The binder, an antibody Fv, covered a mixed surface on a nitroreductase from Mycobacteriales: a strand, an adjacent helix bearing tyrosine and alanine, and nearby loops with more polar side chains. The light chain lay mainly over the strand and helix, with the heavy chain alongside.

Target sequence: MSIWQWYQRKVNERTVKRIRNKSGTMWGMDMVILRTKGRKSGRQRETPLSWFAHDNGWLVVASVGGKGNPDWYANLAAHPDSVTVERHGGQPVPVTPVVLTGPEREAAWDAVVSAQPRYAKYQKKATREYPLVKLVSA

Starting design: VH: EVQLVQSGAEVKKPGSSVKVSCKASGGTFSNYGISWVRQAPGQGLEWMGGIILTYGSTNYAQKFQGRVTITADESTSTAYMELSSLRSEDTAVYYCARSYGGSAYLDIWGQGTLVTVSS VL: NFMLTQPHSVSESPGKTVTISCTRSSGYILLTGVYWYQQRPGSAPTTVIYRDSNRPSGVPDRFSGSIDSSSNSASLTISGLKTEDEADYYCQSHDIIINSFVFGGGTKLTVL

Predicted starting complex, target first:
Amino acid sequence: MSIWQWYQRKVNERTVKRIRNKSGTMWGMDMVILRTKGRKSGRQRETPLSWFAHDNGWLVVASVGGKGNPDWYANLAAHPDSVTVERHGGQPVPVTPVVLTGPEREAAWDAVVSAQPRYAKYQKKATREYPLVKLVSA
Amino acid sequence: EVQLVQSGAEVKKPGSSVKVSCKASGGTFSNYGISWVRQAPGQGLEWMGGIILTYGSTNYAQKFQGRVTITADESTSTAYMELSSLRSEDTAVYYCARSYGGSAYLDIWGQGTLVTVSS
Amino acid sequence: NFMLTQPHSVSESPGKTVTISCTRSSGYILLTGVYWYQQRPGSAPTTVIYRDSNRPSGVPDRFSGSIDSSSNSASLTISGLKTEDEADYYCQSHDIIINSFVFGGGTKLTVL
Repeated sequence: MSIWQWYQRKVNERTVKRIRNKSGTMWGMDMVILRTKGRKSGRQRETPLSWFAHDNGWLVVASVGGKGNPDWYANLAAHPDSVTVERHGGQPVPVTPVVLTGPEREAAWDAVVSAQPRYAKYQKKATREYPLVKLVSA
Repeated sequence: EVQLVQSGAEVKKPGSSVKVSCKASGGTFSNYGISWVRQAPGQGLEWMGGIILTYGSTNYAQKFQGRVTITADESTSTAYMELSSLRSEDTAVYYCARSYGGSAYLDIWGQGTLVTVSS
Repeated sequence: NFMLTQPHSVSESPGKTVTISCTRSSGYILLTGVYWYQQRPGSAPTTVIYRDSNRPSGVPDRFSGSIDSSSNSASLTISGLKTEDEADYYCQSHDIIINSFVFGGGTKLTVL
């Protein structure tokens, strides 16, 4: 594990604790704790994400600077039956991930940009279309 | 309304290359992806790769990595697939298909291009 | 990396109902969904179902798609079979880990 990966892991751990214990809002965004099962390791991974309400579910964006899809996206693709969402003040809720495509993605993306215009700017600078995942409670 | 029109059939020798074109008629490629899918005689459909036109990004099936190059020219609304080091096993009909929003939804298909590789 | 498995052939009489299965070998079939294509002899494929159960404009409502998540499978159901439905049918899905489109092996439908 590189020093950079260690630092990012510590930032994530700190951010998760803040969301769980202090506030569901950070940097002007509504936040959740996404819990996935590691693709290879099988270990539980917690990732702080901003989320957006849409059509009876939570929308999360697989945006990562410069490299490719984030680890949580690969984890939920490999173990989609092991995904939970936790909000500040709430209990972890099992969810079913659905990767949005086509017209459904277009409508959901418009909702994301309407709520947070910065995502249009992020997507404009990207070299790939960011995956958009809908998380639906069982 | 939009149609994908492919270049004509080709006969090639082993070891050579082929470049098939796919032009949007009655519209443009803007905000779509183009996939290339082949079908050998009597066989099923096999995805080769694709390009997302807005981003210029390409992905290739592992089987074809290193032999296939997919490109697009937005100004002419044309995508291209070039397959090199041809073998007799590459004899197939080659289809282009439009990916709705870069998705797996292949909503419009070209008419197909027969490529025959024979000595 | 996953495979989509279809029966090689199915047959049924005109006016009856047929179901063509598509089973995903690993992962979760609902994650990216399933698309169905019809290919008549000598013709390019056309879409009959997109994202699990949706019909494109112009596809008769006797074509329907469904998912059984417990068996990790999708089904294409054709009711009121007509001789014009004789074709090869392919299911397809997206492997988002390797960013590849995966086709099933195809099913030949014969209407007797």

Every structure and outcome here reflects how a computational model saw the interface, and none was measured in a laboratory. Residues are numbered sequentially along each chain, not by an antibody scheme. Binder residues are marked heavy or light.

## Variant 1: light 31

The edit was phenylalanine in place of light Leu31, in CDR-L1. The leucine nestled against target Ala77, Pro97 and Val99, and its backbone formed a hydrogen bond with that of Val99. The result was a predicted loss, so the starting design remained the baseline. The model could not place the variant reliably, and the ring may have been too bulky for the space between helix and strand.

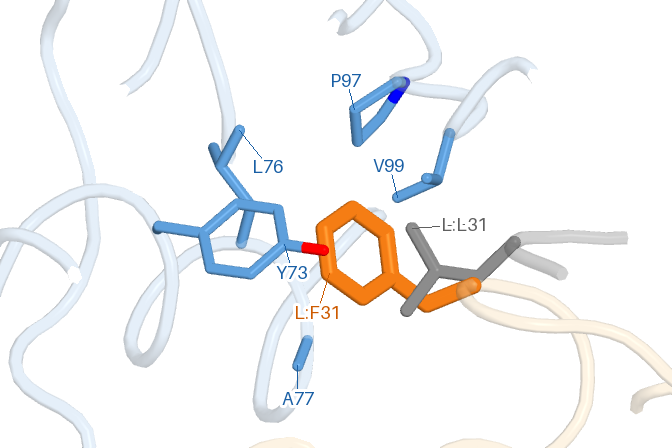
Phenylalanine (orange) in place of light Leu31 (gray), with target Tyr73, Leu76, Ala77, Pro97 and Val99 in blue. Only one of the repeated predictions is pictured each time, with dashes for its possible hydrogen bonds; the description keeps to bonds found in a majority of the models.

## Variant 2: heavy 104

Glycine went in place of heavy Ala104, a CDR-H3 residue with no consistent target contact. This variant was expected to be a stronger binder and became the baseline. The glycine only grazed target Thr101 and Gly102, too little to explain the gain, though a more flexible backbone may have let the loop settle.

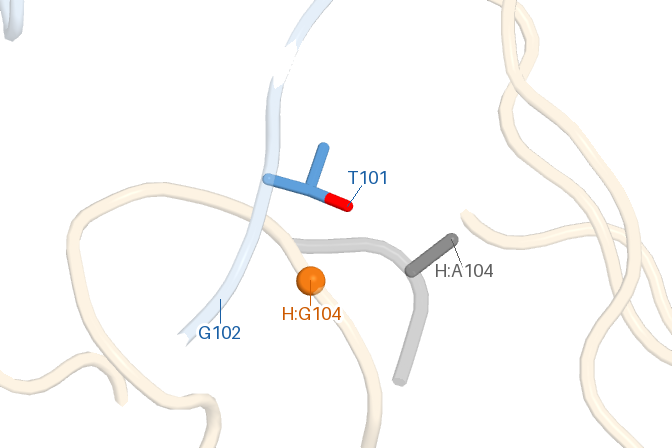
Glycine in place of heavy Ala104, with target Thr101 and Gly102.

## Variant 3: light 31

Phenylalanine in place of light Leu31 was tried on the new baseline, where the leucine still touched target Ala77, Pro97 and Val99 and kept its backbone bond. The edit was expected to hurt badly and was dropped. No dependable binding arrangement emerged, again consistent with crowding beside the strand.

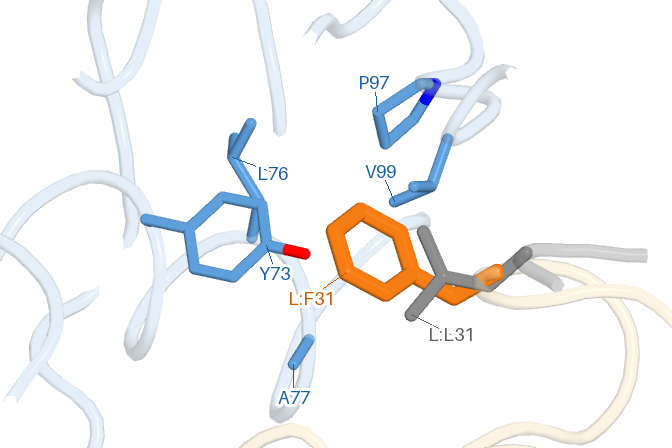
Phenylalanine in place of light Leu31, near target Ala77, Pro97 and Val99.

## Variant 4: heavy 100

This variant had leucine in place of heavy Tyr100, in CDR-H3. The tyrosine rested against target Gly102, Pro103 and Glu106 and hydrogen-bonded to the glutamate. A large predicted loss followed, and the tyrosine stayed. The modelled complex was too uncertain to assign new contacts. Leucine offers neither a flat ring to lay against proline nor a hydroxyl for glutamate, and either absence could have mattered.

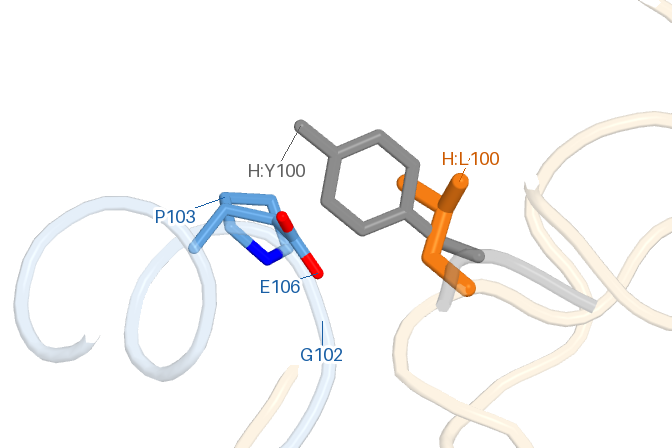
Leucine in place of heavy Tyr100, with target Gly102, Pro103 and Glu106.

## Variant 5: heavy 102 and light 28

Two edits came together: serine in place of heavy Gly102 in CDR-H3, and serine in place of light Tyr28 in CDR-L1. The glycine made a backbone hydrogen bond to target Glu129, while the tyrosine leaned on target Pro80. The pair brought a predicted gain, and both were carried forward.

Each serine kept its predecessor's contact. In addition, light Leu30 now met target Thr96, and light Tyr50 met target Pro103. The smaller residue at light 28 may have made room for light Leu30, but this comparison could not divide the credit between the edits.

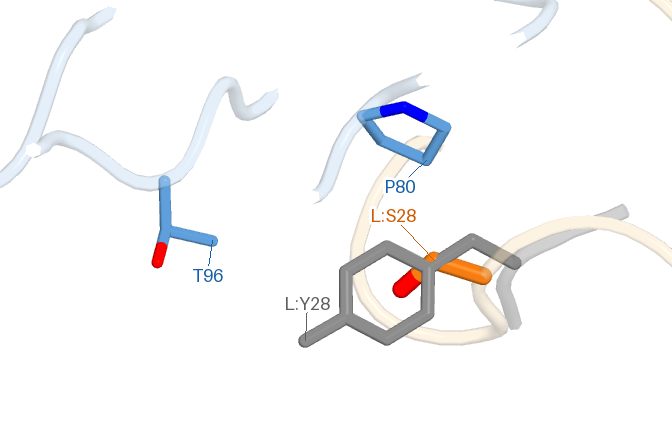
Serine in place of light Tyr28, with target Pro80 and Thr96.

## Variant 6: heavy 105 and light 51

Leucine in place of heavy Tyr105 (CDR-H3) was combined with serine in place of light Arg51 (CDR-L2). The tyrosine only brushed target Pro103, whereas the arginine hydrogen-bonded to the backbone of target Val99. The variant was expected to be a weaker binder, and neither edit was kept.

The leucine sat against target Pro103, the serine against target Glu104, and light Ile96 reached target Val99. The added packing plausibly failed to repay the lost hydrogen bond, although neither edit was tested alone.

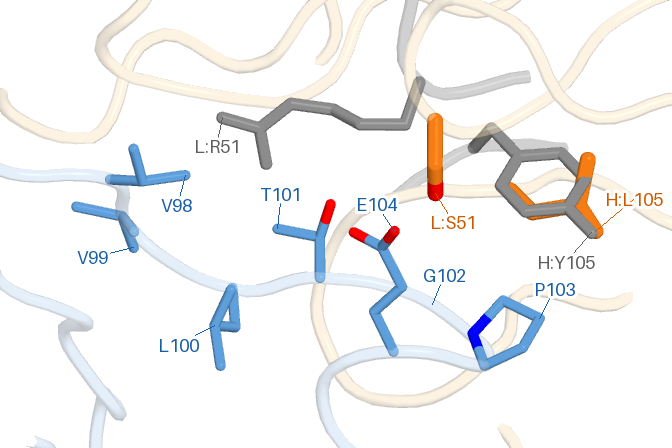
Serine in place of light Arg51 and leucine in place of heavy Tyr105, along target Val98 through Glu104.

## Variant 7: heavy 104

Phenylalanine went in place of heavy Gly104, which made only glancing contact with target Thr101. The edit was expected to help and entered the baseline.

The ring covered target Val99 and Thr101, and heavy Tyr55 gained a hydrogen bond to the backbone of target Glu129. Meanwhile, heavy Tyr100 lost its packing against target Gly102 and Pro103, and light Tyr35 lost its bond to target Thr101. Burying surface that the smaller residues could hardly reach probably outweighed those costs. Since glycine had outranked alanine, size alone did not explain this position.

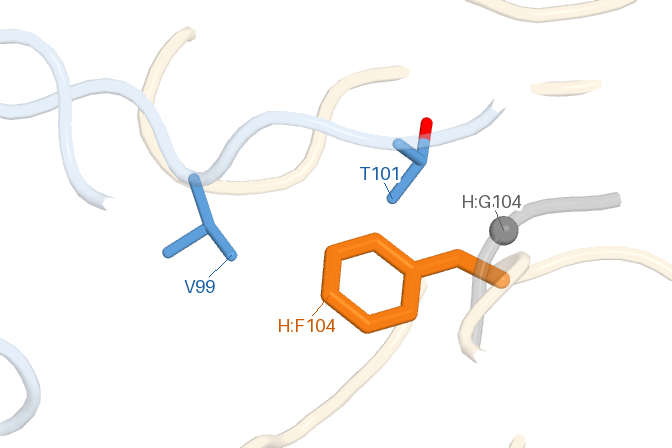
Phenylalanine in place of heavy Gly104, with target Val99 and Thr101.

## Variant 8: light 28 and light 97

The edits were tyrosine in place of light Ser28 and, in CDR-L3, leucine in place of light Ile97. The serine touched target Pro80, and the isoleucine lay against target Ala77 and Ala78. Together they gave a predicted loss, leaving the baseline unchanged.

The tyrosine added target Thr96 to its contacts and the leucine added target Arg39 and Ala74, but light Leu30 came off Thr96. That displacement may have cost more than the wider coverage returned, though the pairing left each edit's share unclear.

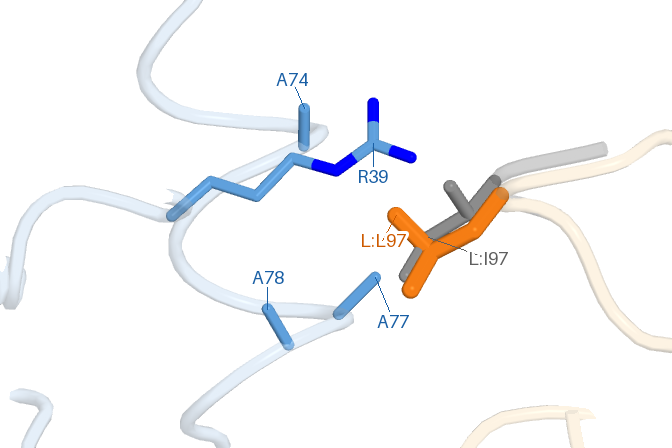
Leucine in place of light Ile97, with target Arg39, Ala74, Ala77 and Ala78.

## Variant 9: heavy 55

This variant carried phenylalanine in place of heavy Tyr55, in CDR-H2. The tyrosine lay along target Thr127, Arg128 and Glu129 and hydrogen-bonded to the Glu129 backbone. Removing its hydroxyl was expected to hurt, so tyrosine was retained. Phenylalanine touched the same loop residues without the bond, which pointed to that polar link as the likely difference.

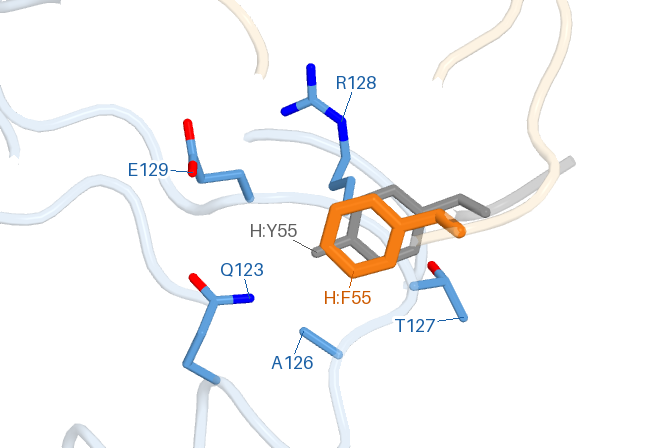
Phenylalanine in place of heavy Tyr55, with target Gln123 and Ala126 through Glu129.

## Variant 10: light 28

Tyrosine in place of light Ser28, the neighbour of target Pro80, was now tested alone. The variant was expected to be a weaker binder and was set aside. The ring again touched target Pro80 and Thr96 while light Leu30 lost Thr96. This isolated a preference for serine over tyrosine, probably because it left the strand accessible to the leucine.

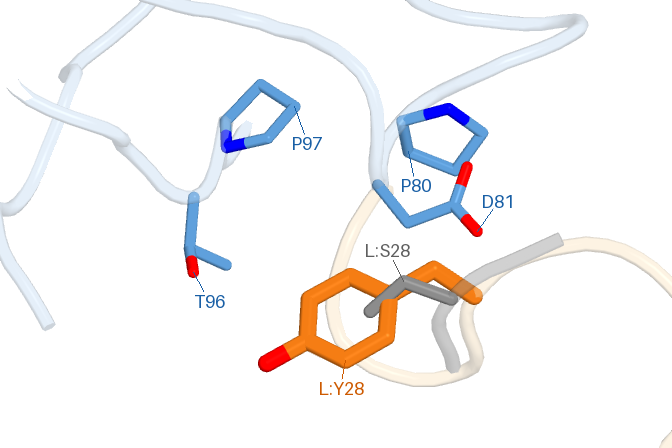
Tyrosine in place of light Ser28, with target Pro80, Asp81, Thr96 and Pro97.

## Variant 11: light 96

Valine went in place of light Ile96, a CDR-L3 residue resting on target Tyr73 and Ala77. Predicted binding was essentially unchanged, and the baseline kept isoleucine. Valine, one carbon smaller, held on to Tyr73 but not Ala77, suggesting that the alanine contact contributed little from this position.

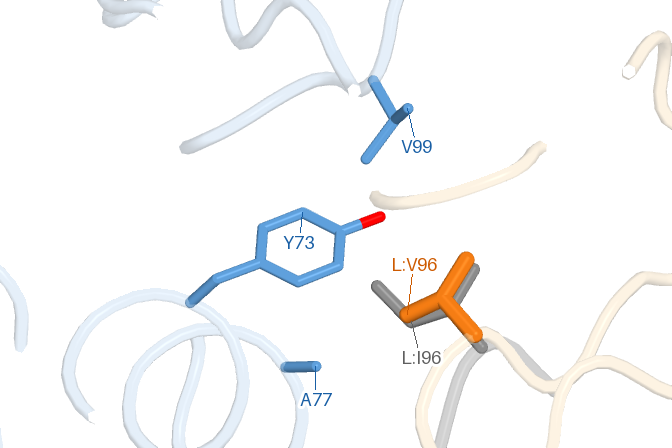
Valine in place of light Ile96, with target Tyr73, Ala77 and Val99.

## Variant 12: light 30

The edit was arginine in place of light Leu30, the CDR-L1 residue lying against target Thr96. It produced a predicted loss and was not adopted. Arginine merely skimmed target Thr96, Pro97 and Val98, and heavy Tyr55 lost its bond to the backbone of target Glu129. A long, charged side chain seemed a poor substitute for compact nonpolar packing, though that did not explain the change in the other chain.

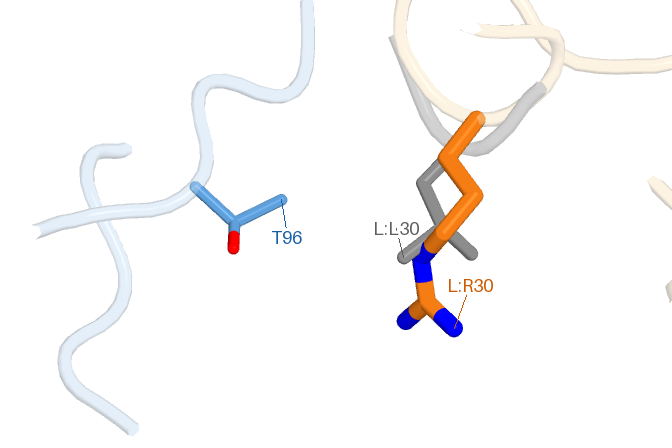
Arginine in place of light Leu30, with target Thr96.

## Variant 13: heavy 57

Threonine was put in place of heavy Ser57, a CDR-H2 residue without a lasting target contact. The edit was expected to make little difference, and serine stayed. Threonine did not engage the target steadily either, so its extra methyl group presumably had nothing to act on.

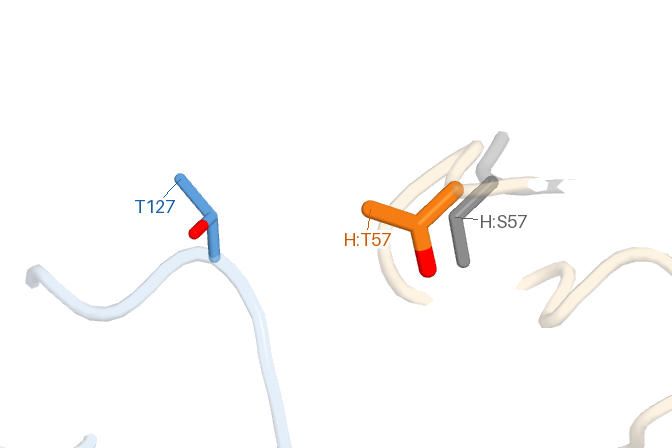
Threonine in place of heavy Ser57, with target Thr127.

## Variant 14: light 31

Phenylalanine in place of light Leu31 was tested on the current baseline, with the leucine still against target Ala77, Pro97 and Val99 and paired with the Val99 backbone. The predicted loss was large, and leucine remained. Once more the model found no convincing placement, suggesting that edits elsewhere had opened no room for a ring.

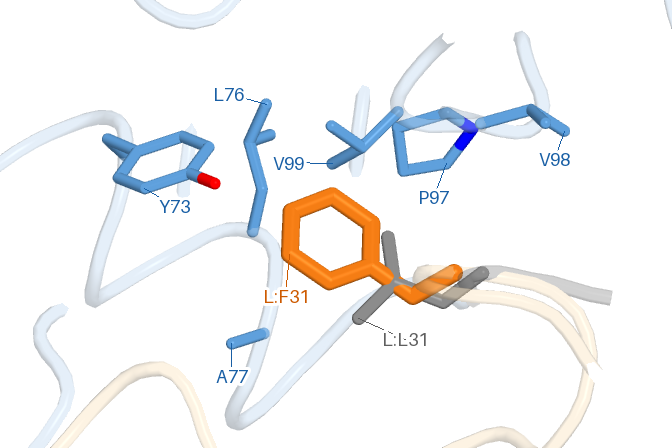
Phenylalanine in place of light Leu31, with target Tyr73, Leu76, Ala77 and Pro97 through Val99.

## The best design and the target's preferences

Variant 7 was the best overall, carrying serine in place of heavy Gly102, phenylalanine in place of heavy Ala104 and serine in place of light Tyr28. It was expected to be a much stronger binder than the start, although its interface was predicted with only moderate confidence.

Final design: VH: EVQLVQSGAEVKKPGSSVKVSCKASGGTFSNYGISWVRQAPGQGLEWMGGIILTYGSTNYAQKFQGRVTITADESTSTAYMELSSLRSEDTAVYYCARSYGSSFYLDIWGQGTLVTVSS VL: NFMLTQPHSVSESPGKTVTISCTRSSGSILLTGVYWYQQRPGSAPTTVIYRDSNRPSGVPDRFSGSIDSSSNSASLTISGLKTEDEADYYCQSHDIIINSFVFGGGTKLTVL

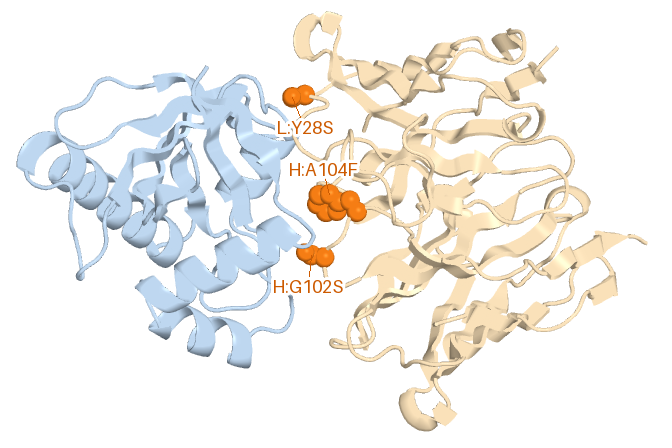
The whole final complex, with the target pale blue, the binder pale orange and side chains that differ from the start as orange spheres.

The predictions favored an interface centred on target Val99. Leucine at light 31 fitted beside it and paired with its backbone, while phenylalanine at heavy 104 covered it and target Thr101. Light Arg51 hydrogen-bonded to both residues, although its contribution was never isolated.

Around that centre, they favored a small residue at light 28, leucine at light 30 against target Thr96, and tyrosine at heavy 55 for its bond to the backbone of target Glu129. Heavy Ser102 also bonded to Glu129 but was never tested alone. Branched nonpolar residues at light 96 and 97 covered the helix, with valine tolerated at light 96.

The predictions disfavored phenylalanine at light 31 or heavy 55, tyrosine at light 28 and arginine at light 30. Leucine at heavy 100 was also strongly disfavored, though it was tested only before the tyrosine there lost its contacts. Touching more target residues did not reliably bring a predicted gain when existing packing or a hydrogen bond was given up.